# Interface substitutions in a minibinder against a STAS/SEC14 domain-containing protein

The target is a STAS/SEC14 domain-containing protein from Xanthocytophaga.

Target sequence: MKEIAKTPQYEIAIDETKNRVYLKVLGYWRNAESVANYISDWRKTLALLKPNFTLLTDLTTMLTHPAEVLGIHKQAQELLTENGLRHTAEVAPKDFVTAFQLSKVAKSSQMPVRQFPTVAEAEAFLDTLI

Starting binder sequence: MSERIRREIREYIIELVKQVFDLFGDGGDGSDEDTKKIIKLLVKLIKLFASAGGDMSDETFEEIMEILEELQVLINEARFRRRERR

Co-folded model of the target and the binder:
């Protein structure tokens, strides 16, 4: 496991043997400035991945975000989709309202995503794609 | 189905009220305007929830959820500003 980024707002790590990236979204993203490096960190991450990589996104501790930062999530999703993403397994936020916010974003996205209640189940699903 | 959703919303409203009281306990600096906006939305939410009954329409559900989303963002921002002052 190789850590690409660790900030108060997100953590990105890769497992090169599985061709997999792990994203953890932490807490409240106040504005675009608070996550100014998010897209550049994804570009660094993509440079280390092969085509058809998988993504595990852990949202369990995510809090409701202001509307202005939802576009940043969409921008990242588009970047990943355009650069070889095979499939995402997503662990839903514990917060009910945050989950609703994300379901609206997911409807506007074409990223292949499947949701799971736990990290273990999400990992097991992605392992079936190897 | 409908009753499970109503219970989850009710519990969320109770949790939001607790979070608002926590904000008041911190002295309510510059948050007077934020507090008024939060209180106004919370009142609107409670009225809408109470009028919905067990027969909540999809439109009413989405309106409730949008108000909850706005309230949670306002509360998150108010908490952030208070921590920053410390």
């Amino acid at each position: 496991m190789k850590e690409i980024a660790k900030t108060p707002q997100y953590e990105i790590a890769i497992d090169e043997t599985k061709n997999r990236v792990y994203l953890k979204v932490l807490g409240y993203w106040r504005n675009a400035e608070s996550v100014a490096n998010y897209i550049s960190d994804w570009r660094k991450t993509l440079a280390l991945l092969k085509p058809n990589f998988t993504l595990l996104t852990d949202l369990t501790t995510m809090l409701t975000h202001p509307a202005e930062v939802l576009g940043i999530h969409k921008q990242a999703q588009e970047l990943l989709t355009e650069n070889g993403l095979r499939h995402t397994a997503e662990v839903a936020p514990k917060d009910f309202v945050t989950a609703f916010q994300l379901s609206k974003v997911a409807k506007s996205s074409q990223m292949p995503v499947r949701q799971f209640p736990t990290v273990a189940e999400a990992e097991a699903f992605l392992d079936t794609l190897i | 189905m409908s009753e499970r959703i109503r219970r989850e919303i009710r519990e969320y409203i109770i949790e939001l009220v607790k979070q608002v009281f926590d904000l008041f306990g911190d002295g309510g600096d510059g948050s007077d305007e934020d507090t008024k906006k939060i209180i106004k939305l919370l009142v609107k939410l409670i009225k809408l929830f109470a009028s919905a009954g067990g027969d909540m329409s999809d439109e009413t559900f989405e309106e409730i959820m949008e108000i909850l989303e706005e309230l949670q963002v306002l509360i998150n921002e108010a908490r952030f500003r208070r921590r920053e002052r410390r």

All structures and effects on binding described here come from computational prediction, not from laboratory measurement.

## Round 1

The substitutions Y12->L/E69->S alter two helices of the starting binder. Y12, in helix 1, hydrogen-bonds to target D95 and lies against D95, F96 and V97. E69, in helix 3, hydrogen-bonds to target Q101 and forms a salt bridge with K104.

The Y12->L/E69->S form is predicted to grip the target far less tightly, so the starting design remains the parent, the best design so far. No reliable bound arrangement emerges. Both replacements are smaller and probably forfeit the original polar contacts.

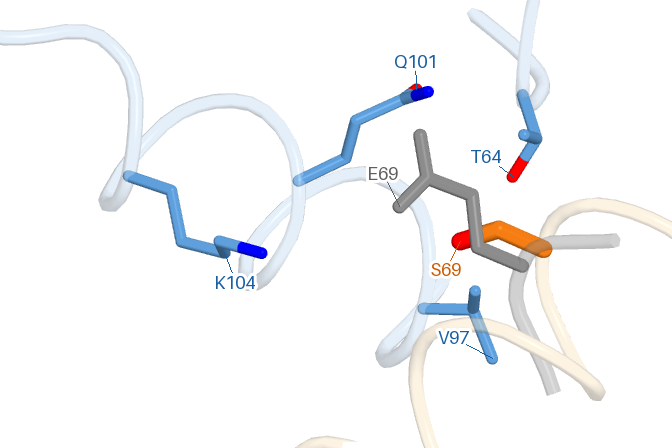
Binder E69->S beside target T64, V97, Q101 and K104, with the old side chain gray, the new one orange and target residues blue. Here and below, any dashes link polar atoms that lie close in one sampled model; the description keeps to bonds found in a majority of the models.

## Round 2

E8->I/E62->M replaces two binder glutamates. E8, in helix 1, only grazes target F96, and E62, in helix 3, makes no lasting contact.

As a result of these substitutions, predicted affinity increases greatly, and both are carried forward. Binder I8 rests against target F96, and M62 against target F100. Nonpolar side chains probably cover these aromatic rings better than carboxylates can, although the share due to each is unknown.

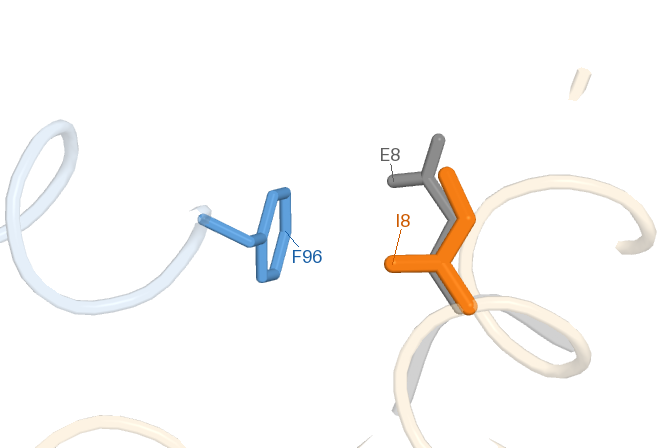
Binder E8->I beside target F96.

## Round 3

M65->H/E77->M changes two sites along helix 3. Binder M65 nestles against target F96, V97 and F100, while E77 hydrogen-bonds to target Y28 and pairs with the charge of R30.

According to the prediction, the pair makes the binder much worse than the parent at holding the target, and it is dropped. The binder cannot be placed with confidence. Polar histidine may suit the hydrophobic patch poorly, and methionine cannot form a salt bridge.

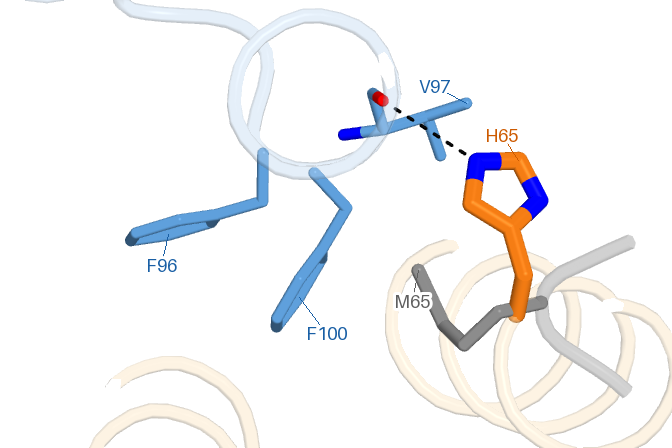
Binder M65->H beside target F96, V97 and F100.

## Round 4

E69->I/Q72->L/N76->G/E77->D runs along helix 3. In the parent, E69 engages target Q101 and K104, Q72 touches target T64, and E77 engages target Y28 and R30. Binder N76 leans on target Y28 and hydrogen-bonds to the T64 backbone.

The computed outcome is a strongly destabilized complex, and the parent stays. Binder I69 and L72 both contact target T64 and V97, with I69 also reaching F100 and Q101. However, binder G76 loses contact and D77 only brushes target Y28. The added nonpolar contact apparently cannot replace the lost hydrogen bonds and salt bridges.

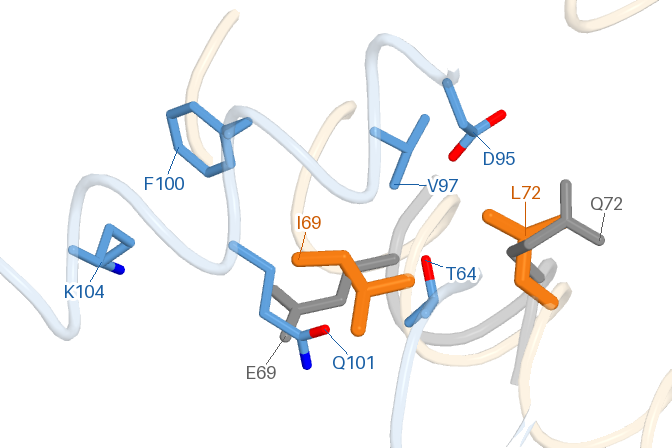
Binder E69->I/Q72->L beside target T64, V97, Q101 and K104.

## Round 5

I8->V/E69->P changes binder I8, which touches target F96, and E69, the partner of target Q101 and K104.

Placed in the parent, the pair shifts predicted binding very unfavorably and is discarded. Binder V8 still meets target F96, while P69 sits against target T64 and V97 without glutamate's polar bonds. Proline may also distort helix 3, which would fit binder Q72 and V73 losing contact with target T64.

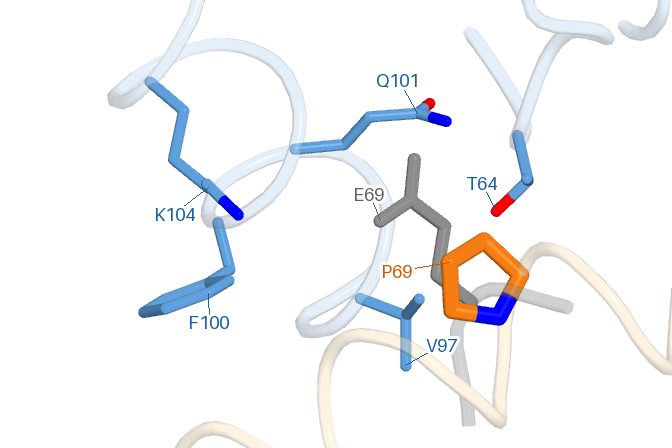
Binder E69->P beside target T64, V97, Q101 and K104.

## Round 6

E69->H/E77->Q replaces the binder glutamates that form salt bridges with target K104 and R30, respectively.

This form is expected to grip the target far less tightly than the parent and is not kept. Its position on the target is uncertain. Both new side chains can hydrogen-bond, so the loss of negative charge is a plausible cause.

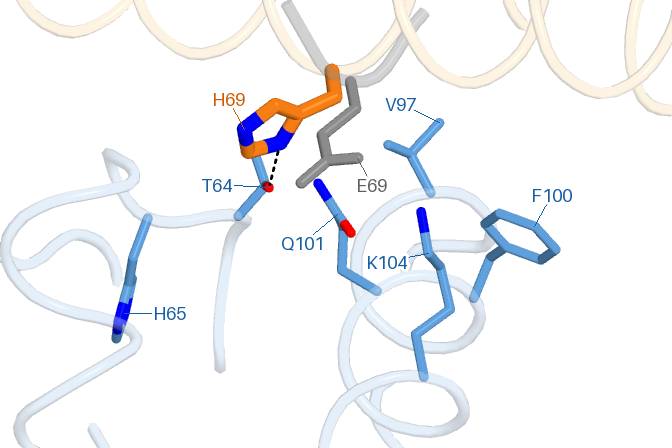
Binder E69->H beside target T64, H65, Q101 and K104.

## Round 7

I9->L/E69->A/V73->L/F80->Y spans helices 1 and 3. Binder I9 skims target F96, E69 bonds with target Q101 and K104, V73 touches target T64 and P66, and F80 lies against target R30.

As a result of this set, modelled affinity decreases sharply, and the parent is retained. Binder L9 and Y80 keep similar contacts, and L73 adds target H65. Binder A69 hardly reaches the target, and N76 loses its bond to the target T64 backbone. These polar losses are the likeliest explanation.

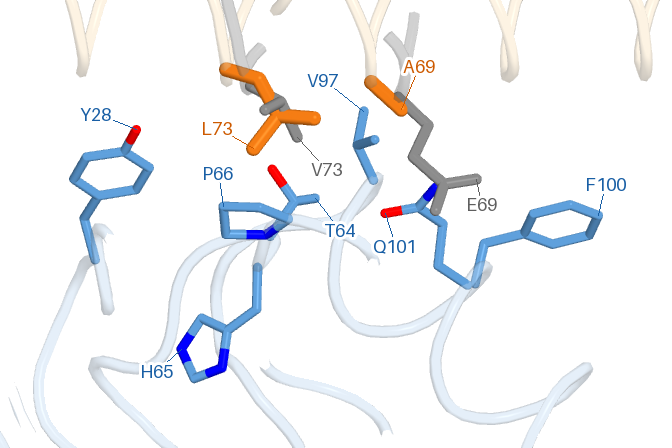
Binder V73->L/E69->A beside target T64, H65, P66 and Q101.

## Round 8

Y12->H/E77->Y alters binder Y12, which covers target D95, F96 and V97, and E77, which bonds with target Y28 and R30.

According to the prediction, the pair leaves the binder much worse at holding the target, so the parent stands. No dependable placement is found. Histidine may be too short to stand in for tyrosine, and binder Y77 offers target R30 no opposite charge.

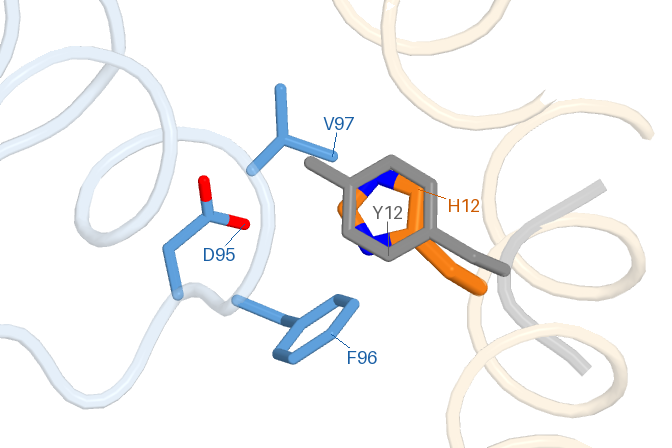
Binder Y12->H beside target D95, F96 and V97.

## Round 9

Y12->A/N76->L replaces the binder side chains that hydrogen-bond to target D95 and the T64 backbone, respectively.

The predicted outcome is a far less stable complex than the parent's, and neither substitution is kept. Binder A12 scarcely reaches target V97, while L76 contacts target Y28 and L63 without the backbone bond. A new hydrogen bond from binder Q72 to target T64 seems insufficient to offset the missing ring and original bonds.

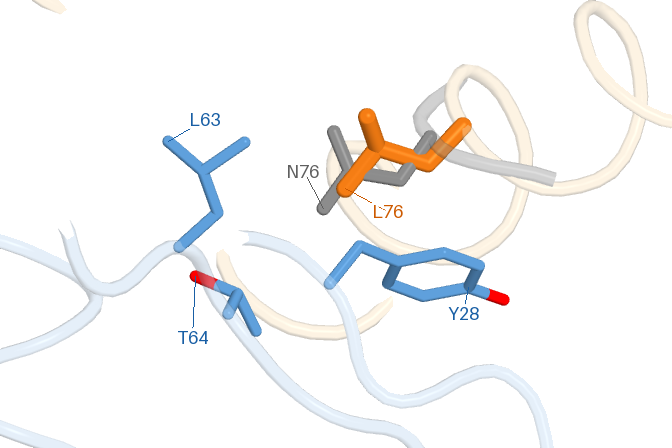
Binder N76->L beside target Y28, L63 and T64.

## Round 10

M65->T/N76->V changes binder M65, which contacts target F96, V97 and F100, and N76, which engages target Y28 and T64.

Introduced into the parent, the pair shifts computed binding very unfavorably and is set aside. The complex is too uncertain to assign contacts. Both replacements are beta-branched, which helices tend to disfavor, and threonine probably lacks methionine's reach.

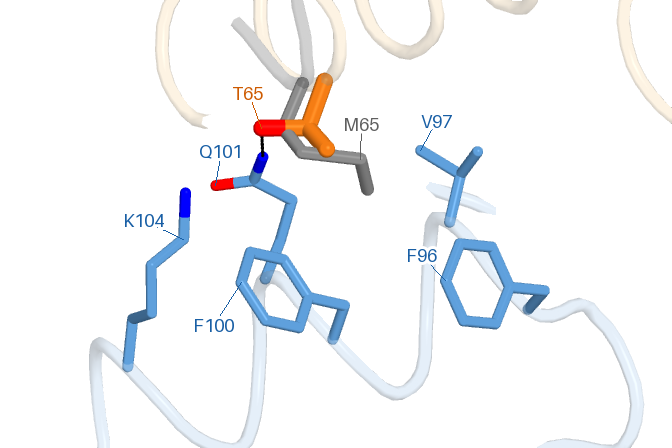
Binder M65->T beside target F96, V97 and F100.

## Round 11

Q72->K/F80->L alters helix 3, where binder Q72 touches target T64 and F80 touches target R30.

The Q72->K/F80->L form is predicted to grip the target more tightly and becomes the parent. Binder K72 keeps target T64, adds V97 and forms a salt bridge with D95, while L80 contacts target Y28 and R30. Nearby, binder N76 gains target L63, E77 settles against target Y28, and E84 pairs with target R30. Charge pairing and a closer fit around the smaller leucine may both contribute.

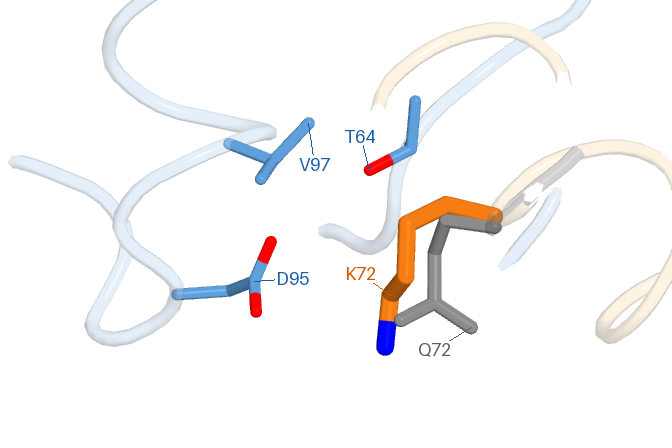
Binder Q72->K beside target T64, D95 and V97.

## Round 12

Y12->S/E69->Y changes binder Y12, set against target D95, F96 and V97, and E69, bonded to target Q101 and K104.

As a result of the pair, predicted affinity decreases, and the parent is kept. Binder Y69 spreads over target T64, H65, P66, L70 and Q101 and hydrogen-bonds to the backbone of H65 and A67. Binder S12 merely grazes target V97. The broad new contact apparently does not repay the loss of the ring at position 12 and the salt bridge to target K104.

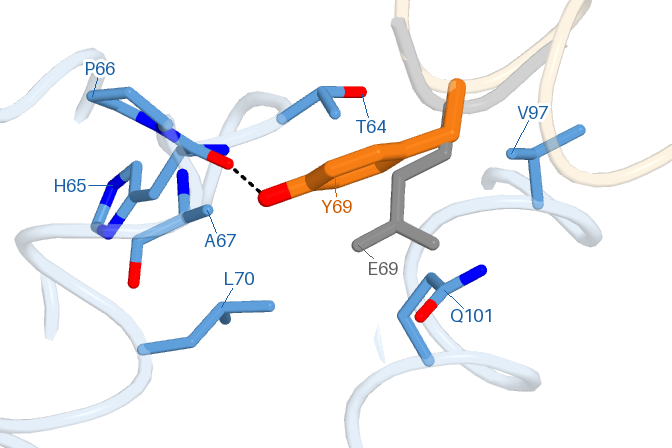
Binder E69->Y beside target T64, H65, P66, A67, L70 and Q101.

## Round 13

Y12->M/E69->Q again changes the binder's hydrogen-bond partners for target D95 and Q101.

According to the prediction, the pair makes the binder worse than the parent at holding the target, and it is not adopted. Binder M12 still touches target F96 and V97, and Q69 still bonds to target Q101. The missing links to target D95 and K104 may account for the decline.

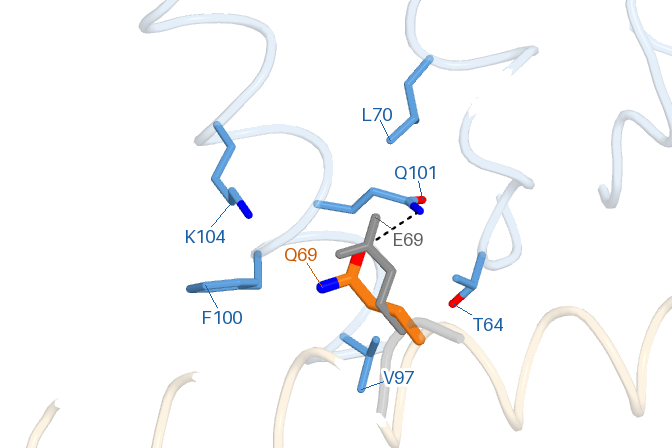
Binder E69->Q beside target V97, Q101 and K104.

## Round 14

Y12->L/M65->L replaces two binder residues that share target F96 and V97.

The modelled outcome is a greatly destabilized complex, so the parent remains. Binder L12 retains only target F96, L65 retains only target F100, and I8 loses target F96. Neither leucine holds target V97, suggesting that this patch needs shape and reach as well as hydrophobicity.

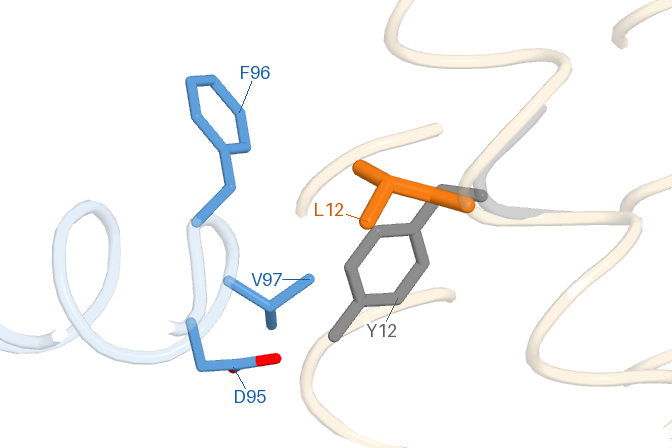
Binder Y12->L beside target D95, F96 and V97.

## Round 15

Q19->E/L45->A/L71->I/R81->E involves helices 1, 2 and 3. Binder Q19, L45 and L71 have no persistent target contact, while R81 lies near the similarly positive target R30.

Placed in the parent, the set shifts predicted binding favorably, and all four substitutions are carried forward. Binder E19, A45 and I71 stay off the interface, E81 lightly touches target R30, and K72 loses target V97. Relief of charge repulsion is a plausible reason, though the contacts cannot show what the other three substitutions contribute.

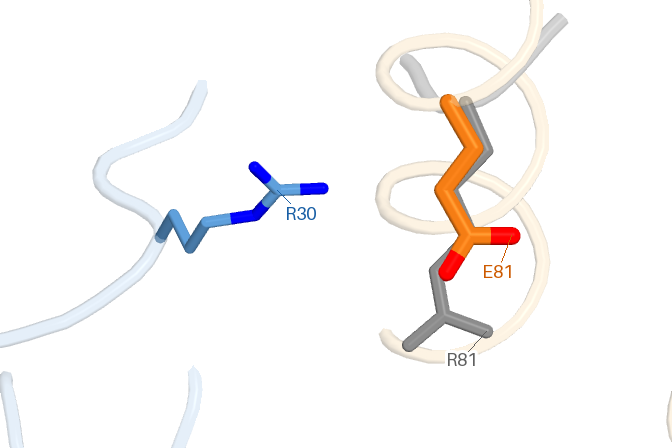
Binder R81->E beside target R30.

## Round 16

N76->G/E77->D shortens binder N76, which engages target Y28, L63 and the T64 backbone, and E77, which bonds with target Y28 and R30.

This form is predicted to grip the target less tightly than the parent and is not retained. Binder D77 preserves the bonds to target Y28 and R30, and E81 gains a salt bridge with target R30. Binder G76 only skims target Y28. The lost backbone bond and glycine's flexibility are the likelier causes, although neither substitution is tested alone.

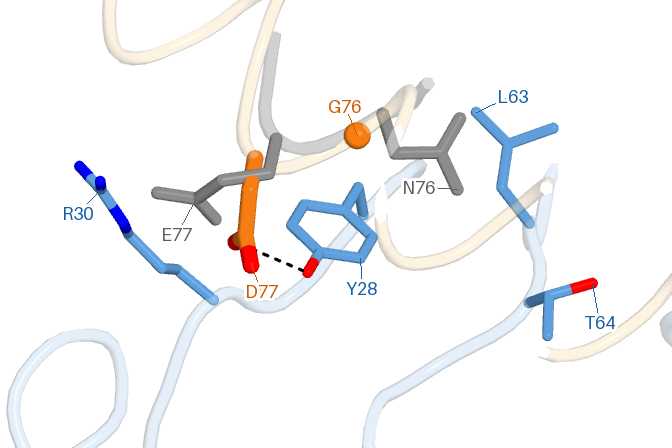
Binder N76->G/E77->D beside target Y28, R30, L63 and T64.

## Final design and target preferences

The best design is that of round 15, carrying E8->I/Q19->E/L45->A/E62->M/L71->I/Q72->K/F80->L/R81->E. It is predicted to bind far better than the start, with a confidently modelled interface.

Final binder sequence: MSERIRRIIREYIIELVKEVFDLFGDGGDGSDEDTKKIIKLLVKAIKLFASAGGDMSDETFMEIMEILEEIKVLINEARLERRERR

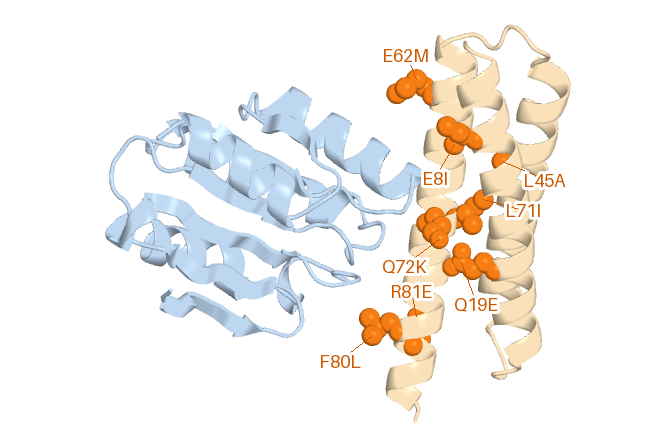
The whole final complex, with the target pale blue, the binder pale orange and side chains that differ from the start as orange spheres.

The predictions favor broad nonpolar cover of target F96, V97 and F100, supplied by binder I8, Y12, F61, M62, M65 and L68. Tyrosine at 12 adds a hydrogen bond to target D95, and methionine at 65 spans the patch.

They also favor specific polar partners on helix 3: glutamate at 69 for target Q101 and K104, asparagine at 76 for the target T64 backbone, and glutamate at 77 for target Y28 and R30. Leucine at 80 and acidic residues at 81 and 84 appear to suit the surroundings of target R30. Binder K72 and V73 rest on target T64, though the lysine's salt bridge to target D95 is not evident in the final model.

The predictions argue against positive charge near target R30, acidic residues facing the phenylalanines, and proline or glycine within helix 3. Every variant that replaces binder Y12, M65, E69, N76 or E77 fares worse, though always with more than one substitution present. The favored approach is to preserve these positions and improve the contacts around them.